Nanobody substitutions against a DUF3887 domain-containing protein

The target was the DUF3887 domain-containing protein from Marseilla massiliensis.

Target sequence: MKIRHILLSSAMLLLASCGQQHKAESVVEDFMENNLKDASALQIVEYSDIDSTRYLNDSIINKLRNTAKNSSMYAGRTEFAQRNKDEKLIIIRVRYKINGQDFHDTFYLNKEMTGVIALKNN

Starting nanobody, numbered sequentially along the chain: EVQLVESGGGLVQAGGSLRLSCAASGSTSNIRAMGWYRQAPGKQRVVVASISRSGNIYYSNSVKGRFTISRDNAKNTVYLQMNSLKPEDTAVYYCWLQKRGGSQYWGQGTQVTVSS

Structure prediction before any mutation:
Amino acid sequence: MKIRHILLSSAMLLLASCGQQHKAESVVEDFMENNLKDASALQIVEYSDIDSTRYLNDSIINKLRNTAKNSSMYAGRTEFAQRNKDEKLIIIRVRYKINGQDFHDTFYLNKEMTGVIALKNN
Amino acid sequence: EVQLVESGGGLVQAGGSLRLSCAASGSTSNIRAMGWYRQAPGKQRVVVASISRSGNIYYSNSVKGRFTISRDNAKNTVYLQMNSLKPEDTAVYYCWLQKRGGSQYWGQGTQVTVSS
Repeated sequence: MKIRHILLSSAMLLLASCGQQHKAESVVEDFMENNLKDASALQIVEYSDIDSTRYLNDSIINKLRNTAKNSSMYAGRTEFAQRNKDEKLIIIRVRYKINGQDFHDTFYLNKEMTGVIALKNN
Repeated sequence: EVQLVESGGGLVQAGGSLRLSCAASGSTSNIRAMGWYRQAPGKQRVVVASISRSGNIYYSNSVKGRFTISRDNAKNTVYLQMNSLKPEDTAVYYCWLQKRGGSQYWGQGTQVTVSS
């Protein structure tokens, strides 16, 4: 056992975790930039750390998608990424402002973090 | 890690014009948006105008049609052309920059005073 090897392994794991966090944040930012009606007034305040869940079934996902599409904040043509069957979803929460008004949203991403599966306005 | 240097503020009579500029230096990769906020005496700092990395532009209703934001991507510099100035435009104007991921940076502020 070497202390130097443990520290290097821990540093590599931390860097990989930062990469995944950045990727999740980028997917959310791109989604918001493309689909919020007032995206030009967007100010990101903070992101949560990423997490994961297996508890969202298709019925819940469809309800969340419909609620978001019917909201006054997102364009009616908002499109969500396809979910692989029984795929674990990545969770990230964002606090943001539109014209000084505060919002908190939960985003559910596919495992590969290439798209938004659903979102929930909190 | 990002420094914002503002210039162009001053005293001007109502109806006049000023042009603000703000140069960003340091770690300027991954900019999401740049813009201008202002803070009038006794009021909170509020957005005036912003421009996103894709070129989407926002103006507050109080300045729309009078102010023009622009950006020189090569210089990481944002400008605010302020025309038809009113006494209500009197404020400290702050350059604002947000990186992807949410980190924000502010300039020191430049005073704009519009006399009647």

Every statement about binding here comes from a prediction, and the structures too were computed rather than measured.

The A33T mutant, in the nanobody's CDR1, ranked lower than the starting design. A33 had made no consistent contact with the target, and the threonine version could not be placed reliably, so the contacts did not explain the drop.

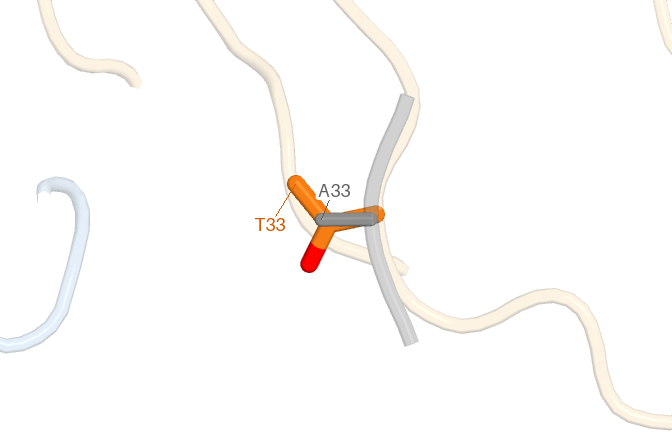
A33T overlaid on the earlier design's pose, with the old side chain gray and the new one orange; target residues, blue in close-ups, are too distant to appear here. Throughout, dashed lines are the polar contacts of just the one model drawn; only those that persist from model to model count as bonds in the text.

Q104E, in CDR3, was predicted to impair binding. Q104 had hydrogen-bonded to and rested against target Q43, whereas the mutant had no dependable bound model. Glutamate keeps the shape of glutamine but adds a negative charge and loses the amide's hydrogen-bond donor, either of which may have mattered.

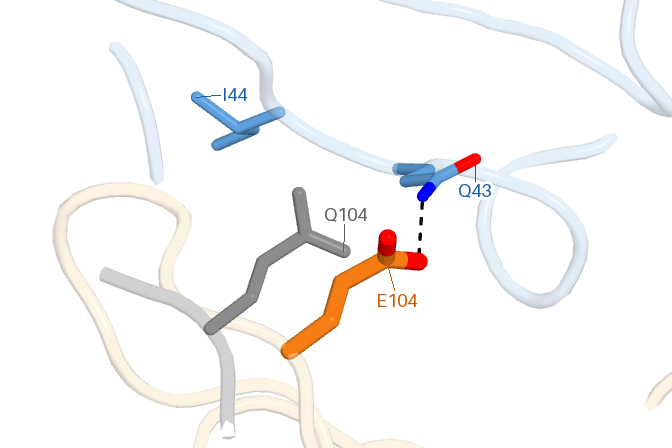
Q104E beside target Q43 and I44.

The CDR3 substitution R100H also ranked lower. R100 had formed salt bridges with target E29 and D30, lain against target S26 and hydrogen-bonded to its backbone. The mutant's placement was uncertain, but a shorter, mostly neutral histidine would probably be a poor partner for this acidic stretch of helix.

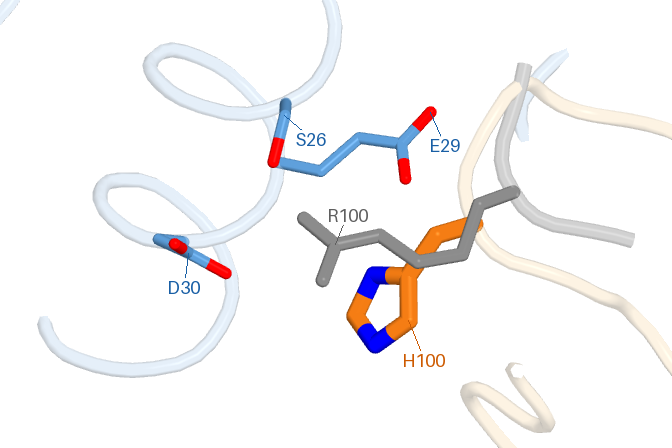
R100H with target S26, E29 and D30.

With S50R, in CDR2, predicted binding was impaired. The small serine had hydrogen-bonded to the backbone of target S40. No convincing complex emerged with arginine, which may have been too large to sit so near the target's main chain.

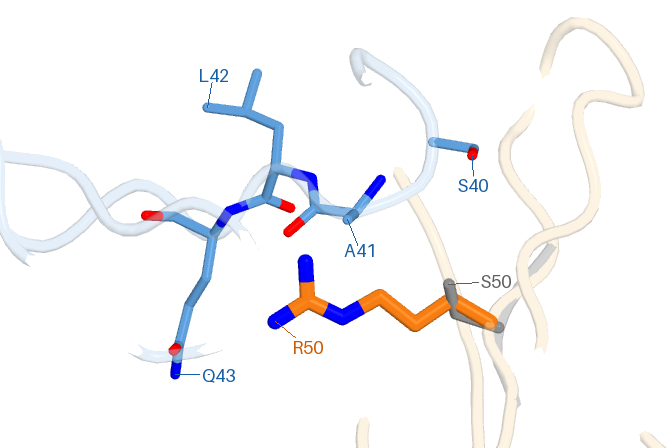
S50R overlaid on the earlier pose, with target S40, A41, L42 and Q43.

Y58D, also in CDR2, ranked below the starting design. Y58 had lain against target S40, A41 and N99 and made a hydrogen bond to that asparagine. The mutant's contacts could not be assigned, but aspartate plausibly brought an unwelcome charge to a surface that the neutral ring had covered.

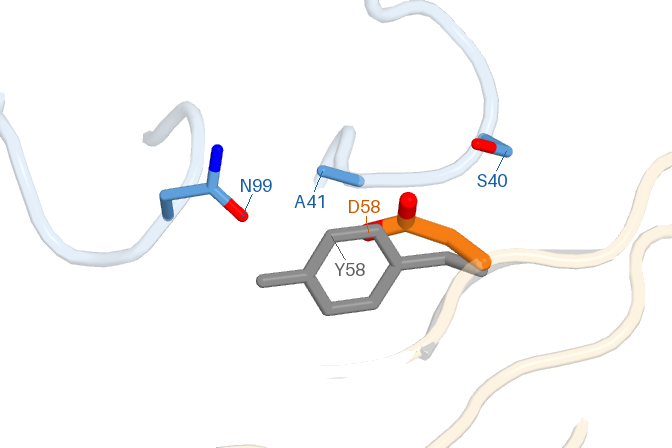
Y58D superimposed on the earlier pose, with target S40, A41 and N99.

The R100N mutant ranked lower, leaving the starting design as the running best. No reliable arrangement replaced the arginine's contacts with target S26, E29 and D30. Asparagine can form hydrogen bonds, but like histidine it lacks arginine's reach and dependable positive charge, which suggested that polarity alone was insufficient here.

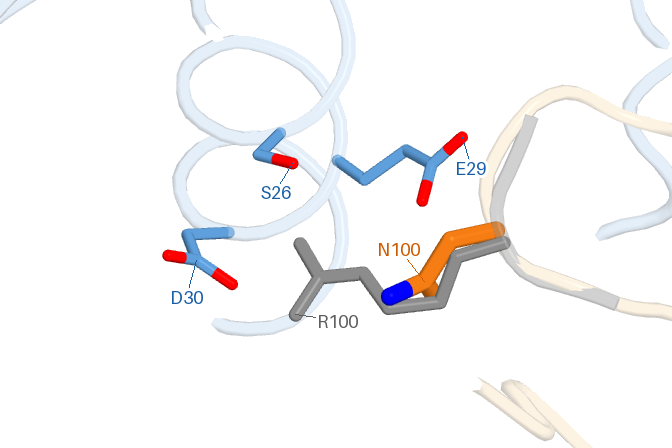
R100N near target S26, E29 and D30.

Y58F was predicted to improve binding and became the running best. Removing the hydroxyl cost the hydrogen bond to target N99, while the ring stayed against target S40, A41 and N99. That bond was apparently dispensable. It may not have repaid the cost of drawing the hydroxyl out of water, although the contacts alone did not account for the gain.

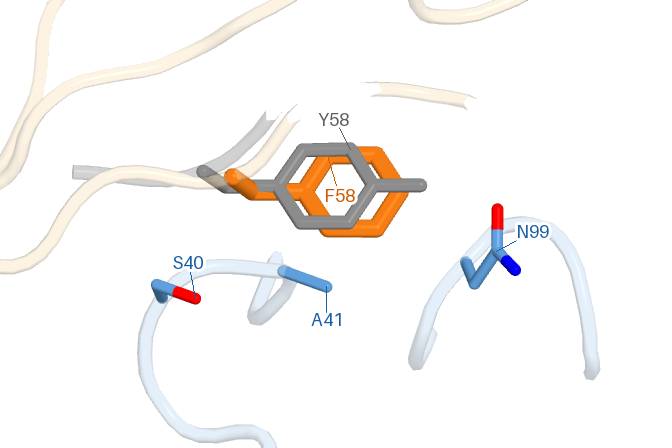
Y58F with target S40, A41 and N99.

Added to the Y58F design, the CDR3 substitution Q98F ranked far lower. Q98 had touched target I44, a strand residue, and hydrogen-bonded to its backbone. The mutant gave no trustworthy complex. A phenylalanine side chain cannot make that bond, and its rigid ring may also have fitted poorly against the strand.

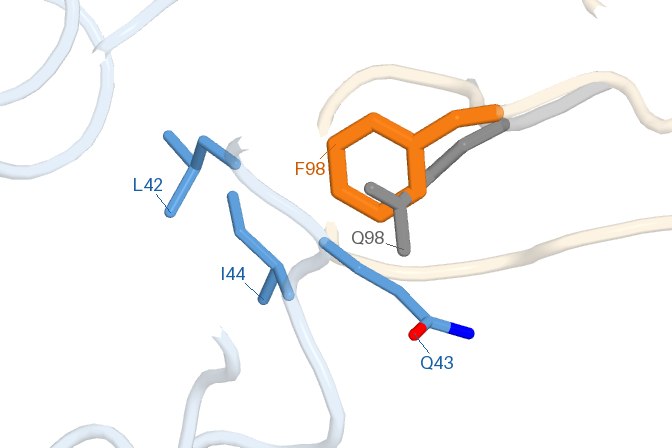
Q98F overlaid on the earlier pose, with target L42, Q43 and I44.

Q104H was predicted to impair binding greatly relative to the running best. Glutamine had supplied both packing and a hydrogen bond at target Q43, and with histidine the binding geometry was unresolved. Although histidine can donate and accept hydrogen bonds, its ring probably could not present those groups where the flexible amide had.

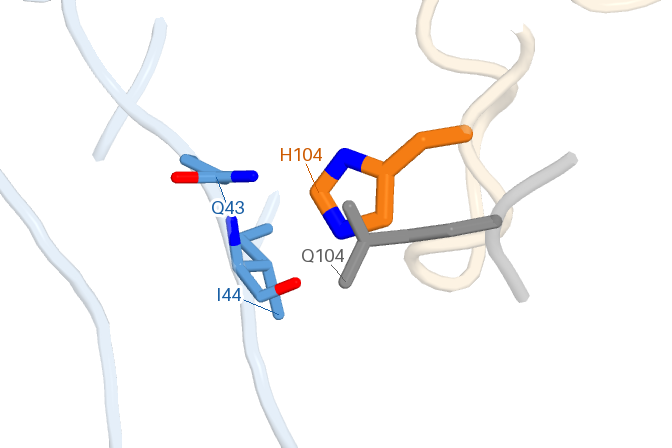
Q104H beside target Q43 and I44.

Q104E, this time combined with Y58F, ranked far below the running best. The model again offered no credible replacement for the pairing with target Q43. Since both a ring and a charged side chain of matching shape had fared poorly, the position seemed to favor glutamine's neutral amide.

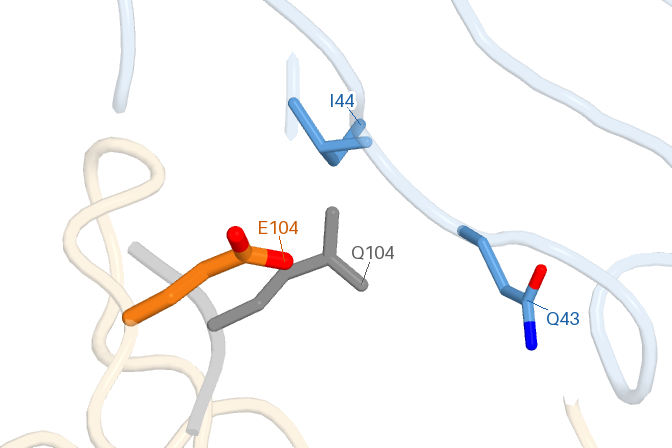
Q104E with target Q43 and I44.

In CDR2, N56Y strongly impaired predicted binding. N56 had sat against target S40, and the tyrosine mutant could not be positioned with any certainty. A large aromatic group may have been too much for a site occupied by a compact polar residue.

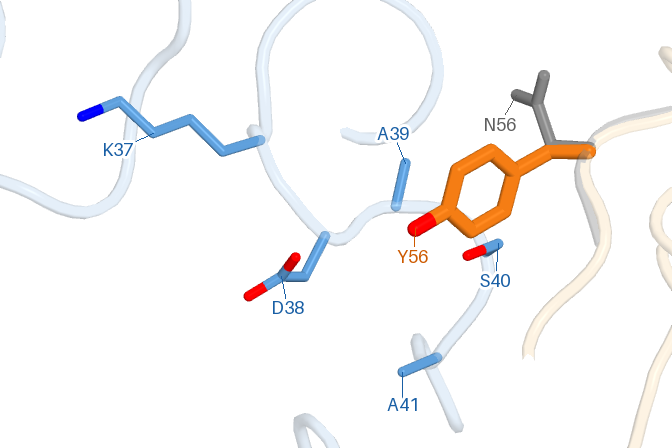
N56Y superimposed on the earlier pose, with target K37, D38, A39, S40 and A41.

The F58M mutant ranked much lower than the running best. The phenyl ring had covered target S40, A41 and N99, but methionine yielded no well-defined interface. Hydrophobic character alone thus appeared insufficient, perhaps because a long, flexible side chain offers a less settled surface to pack against.

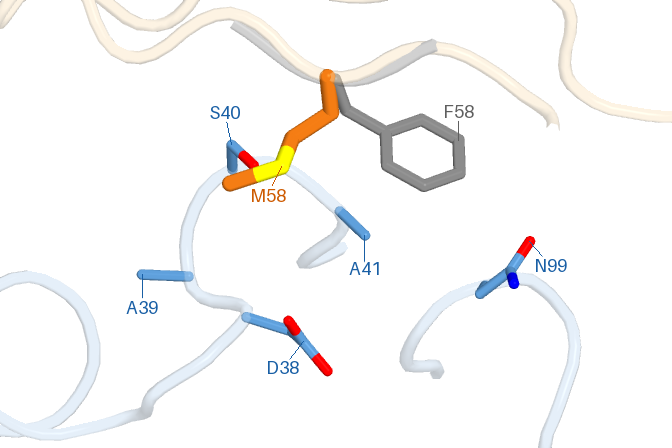
F58M overlaid on the earlier pose, with target D38, A39, S40, A41 and N99.

N56L was predicted to impair binding severely, so the Y58F design remained the running best. What became of the contact with target S40 could not be determined. Leucine is much nearer to asparagine in size than tyrosine is, so the two results together pointed to a need for the small polar amide, beyond a simple limit on bulk.

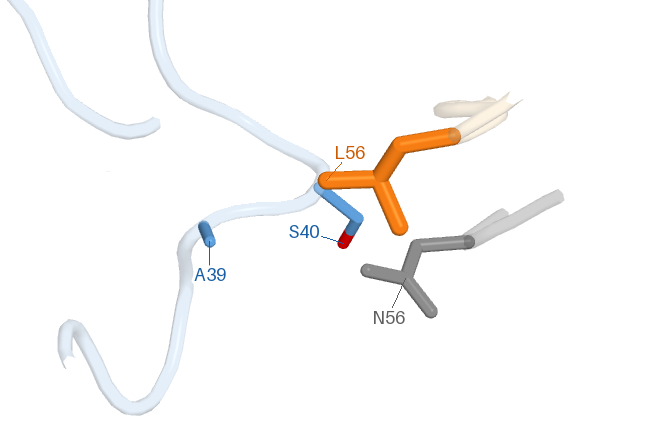
N56L near target A39 and S40.

S50A ranked far higher and was carried forward with Y58F. Serine had hydrogen-bonded to the backbone of target S40, whereas alanine nestled against that residue and bonded to it through its own backbone. Nearby, nanobody R32 gained a hydrogen bond to the backbone of target A39, nanobody S52 came against target S40, and nanobody S54 gained a hydrogen bond to target E33. In exchange, R32 lost its salt bridge with target E33, and nanobody F58 no longer packed against target S40. Given the result with arginine, a small nonpolar side chain at position 50 may have let CDR2 settle more favorably around target S40.

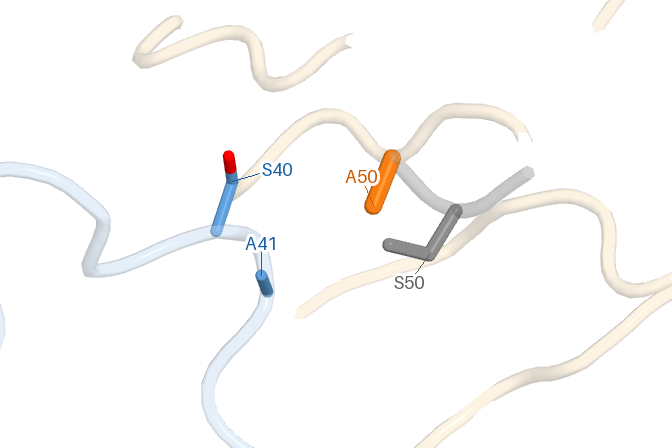
S50A with target S40 and A41.

On that background, F58T was predicted to improve binding, and threonine replaced phenylalanine in the running best. F58 had by then been lying against target D38 and A41, with a hydrogen bond from its backbone to target S40. T58 kept these contacts and added a side-chain hydrogen bond to the same serine. In the nanobody framework, Y37 came against target Q43 and the V47 backbone bonded to target N99. Nanobody N56 traded its hydrogen bonds to target E33 for one to the backbone of target K37, while nanobody Q104 lost its packing against target Q43. A compact, neutral residue able both to pack and to hydrogen-bond seemed to suit the site, although aspartate and methionine had been tried only without S50A.

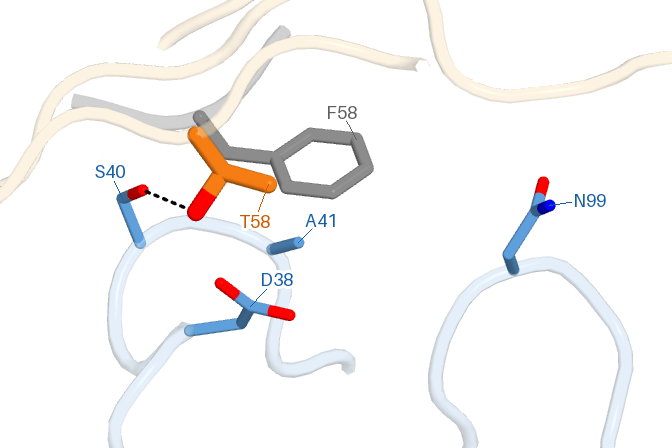
F58T with target D38, S40, A41 and N99.

A33N, in CDR1, ranked far lower and was not kept. In the running best, A33 rested against target S40. Asparagine preserved that contact and added hydrogen bonds to the backbones of target A39 and S40. Nanobody R32 also gained a salt bridge with target E29, nanobody Y37 a hydrogen bond to target Q43, and nanobody A50 packing against target A41. However, R32 lost its bond to the backbone of target A39 and its packing against target L42, and nanobody S54 stopped packing against target E33. The larger side chain may have disturbed contacts worth more than those it created, which would be consistent with threonine also ranking below alanine.

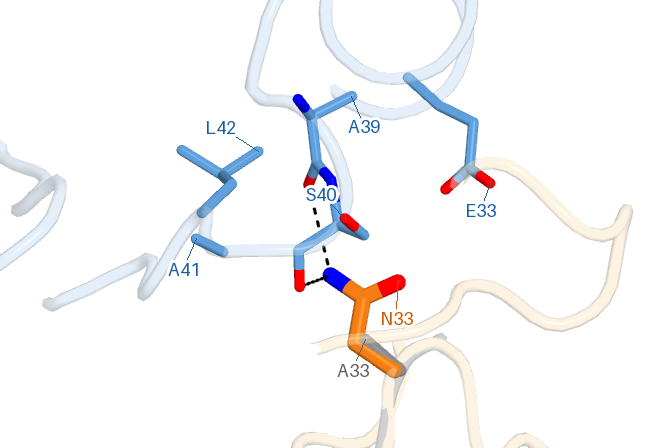
A33N with target E33, A39, S40, A41 and L42.

The best design overall carried S50A and Y58T, the latter reached by way of Y58F. It ranked far higher than the starting nanobody, and its interface was predicted with confidence.

Final sequence: EVQLVESGGGLVQAGGSLRLSCAASGSTSNIRAMGWYRQAPGKQRVVVAAISRSGNITYSNSVKGRFTISRDNAKNTVYLQMNSLKPEDTAVYYCWLQKRGGSQYWGQGTQVTVSS

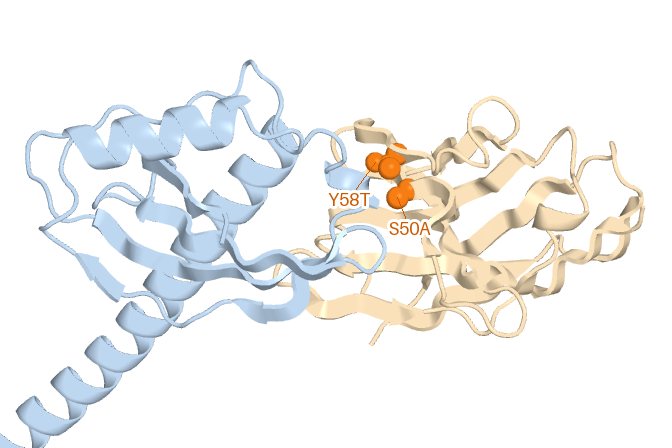
The whole final complex, with the target pale blue, the nanobody pale orange and the side chains that differ from the start shown as orange spheres.

The predictions favored a binder that surrounded target S40 and its neighbors with compact side chains: alanine at nanobody positions 33 and 50, asparagine at 56 and threonine at 58. In the final model, N56 hydrogen-bonded to the backbones of target K37, A39 and S40, in keeping with the preference for its amide. In CDR3, they favored the long, positive R100 against the acidic helix, where it ended with a salt bridge to target D30, and the neutral amides of Q98 and Q104 for hydrogen bonds to the target's I44 backbone and Q43, respectively. Nanobody R32, Y37, V47, S52, S54, W96 and G101 also supported the modelled interface but were never varied. The predictions disfavored larger residues at nanobody positions 33 and 50, aromatic or aliphatic replacements at 56, aspartate or methionine at 58, phenylalanine at 98, shorter and largely uncharged residues at 100, and glutamate or histidine at 104.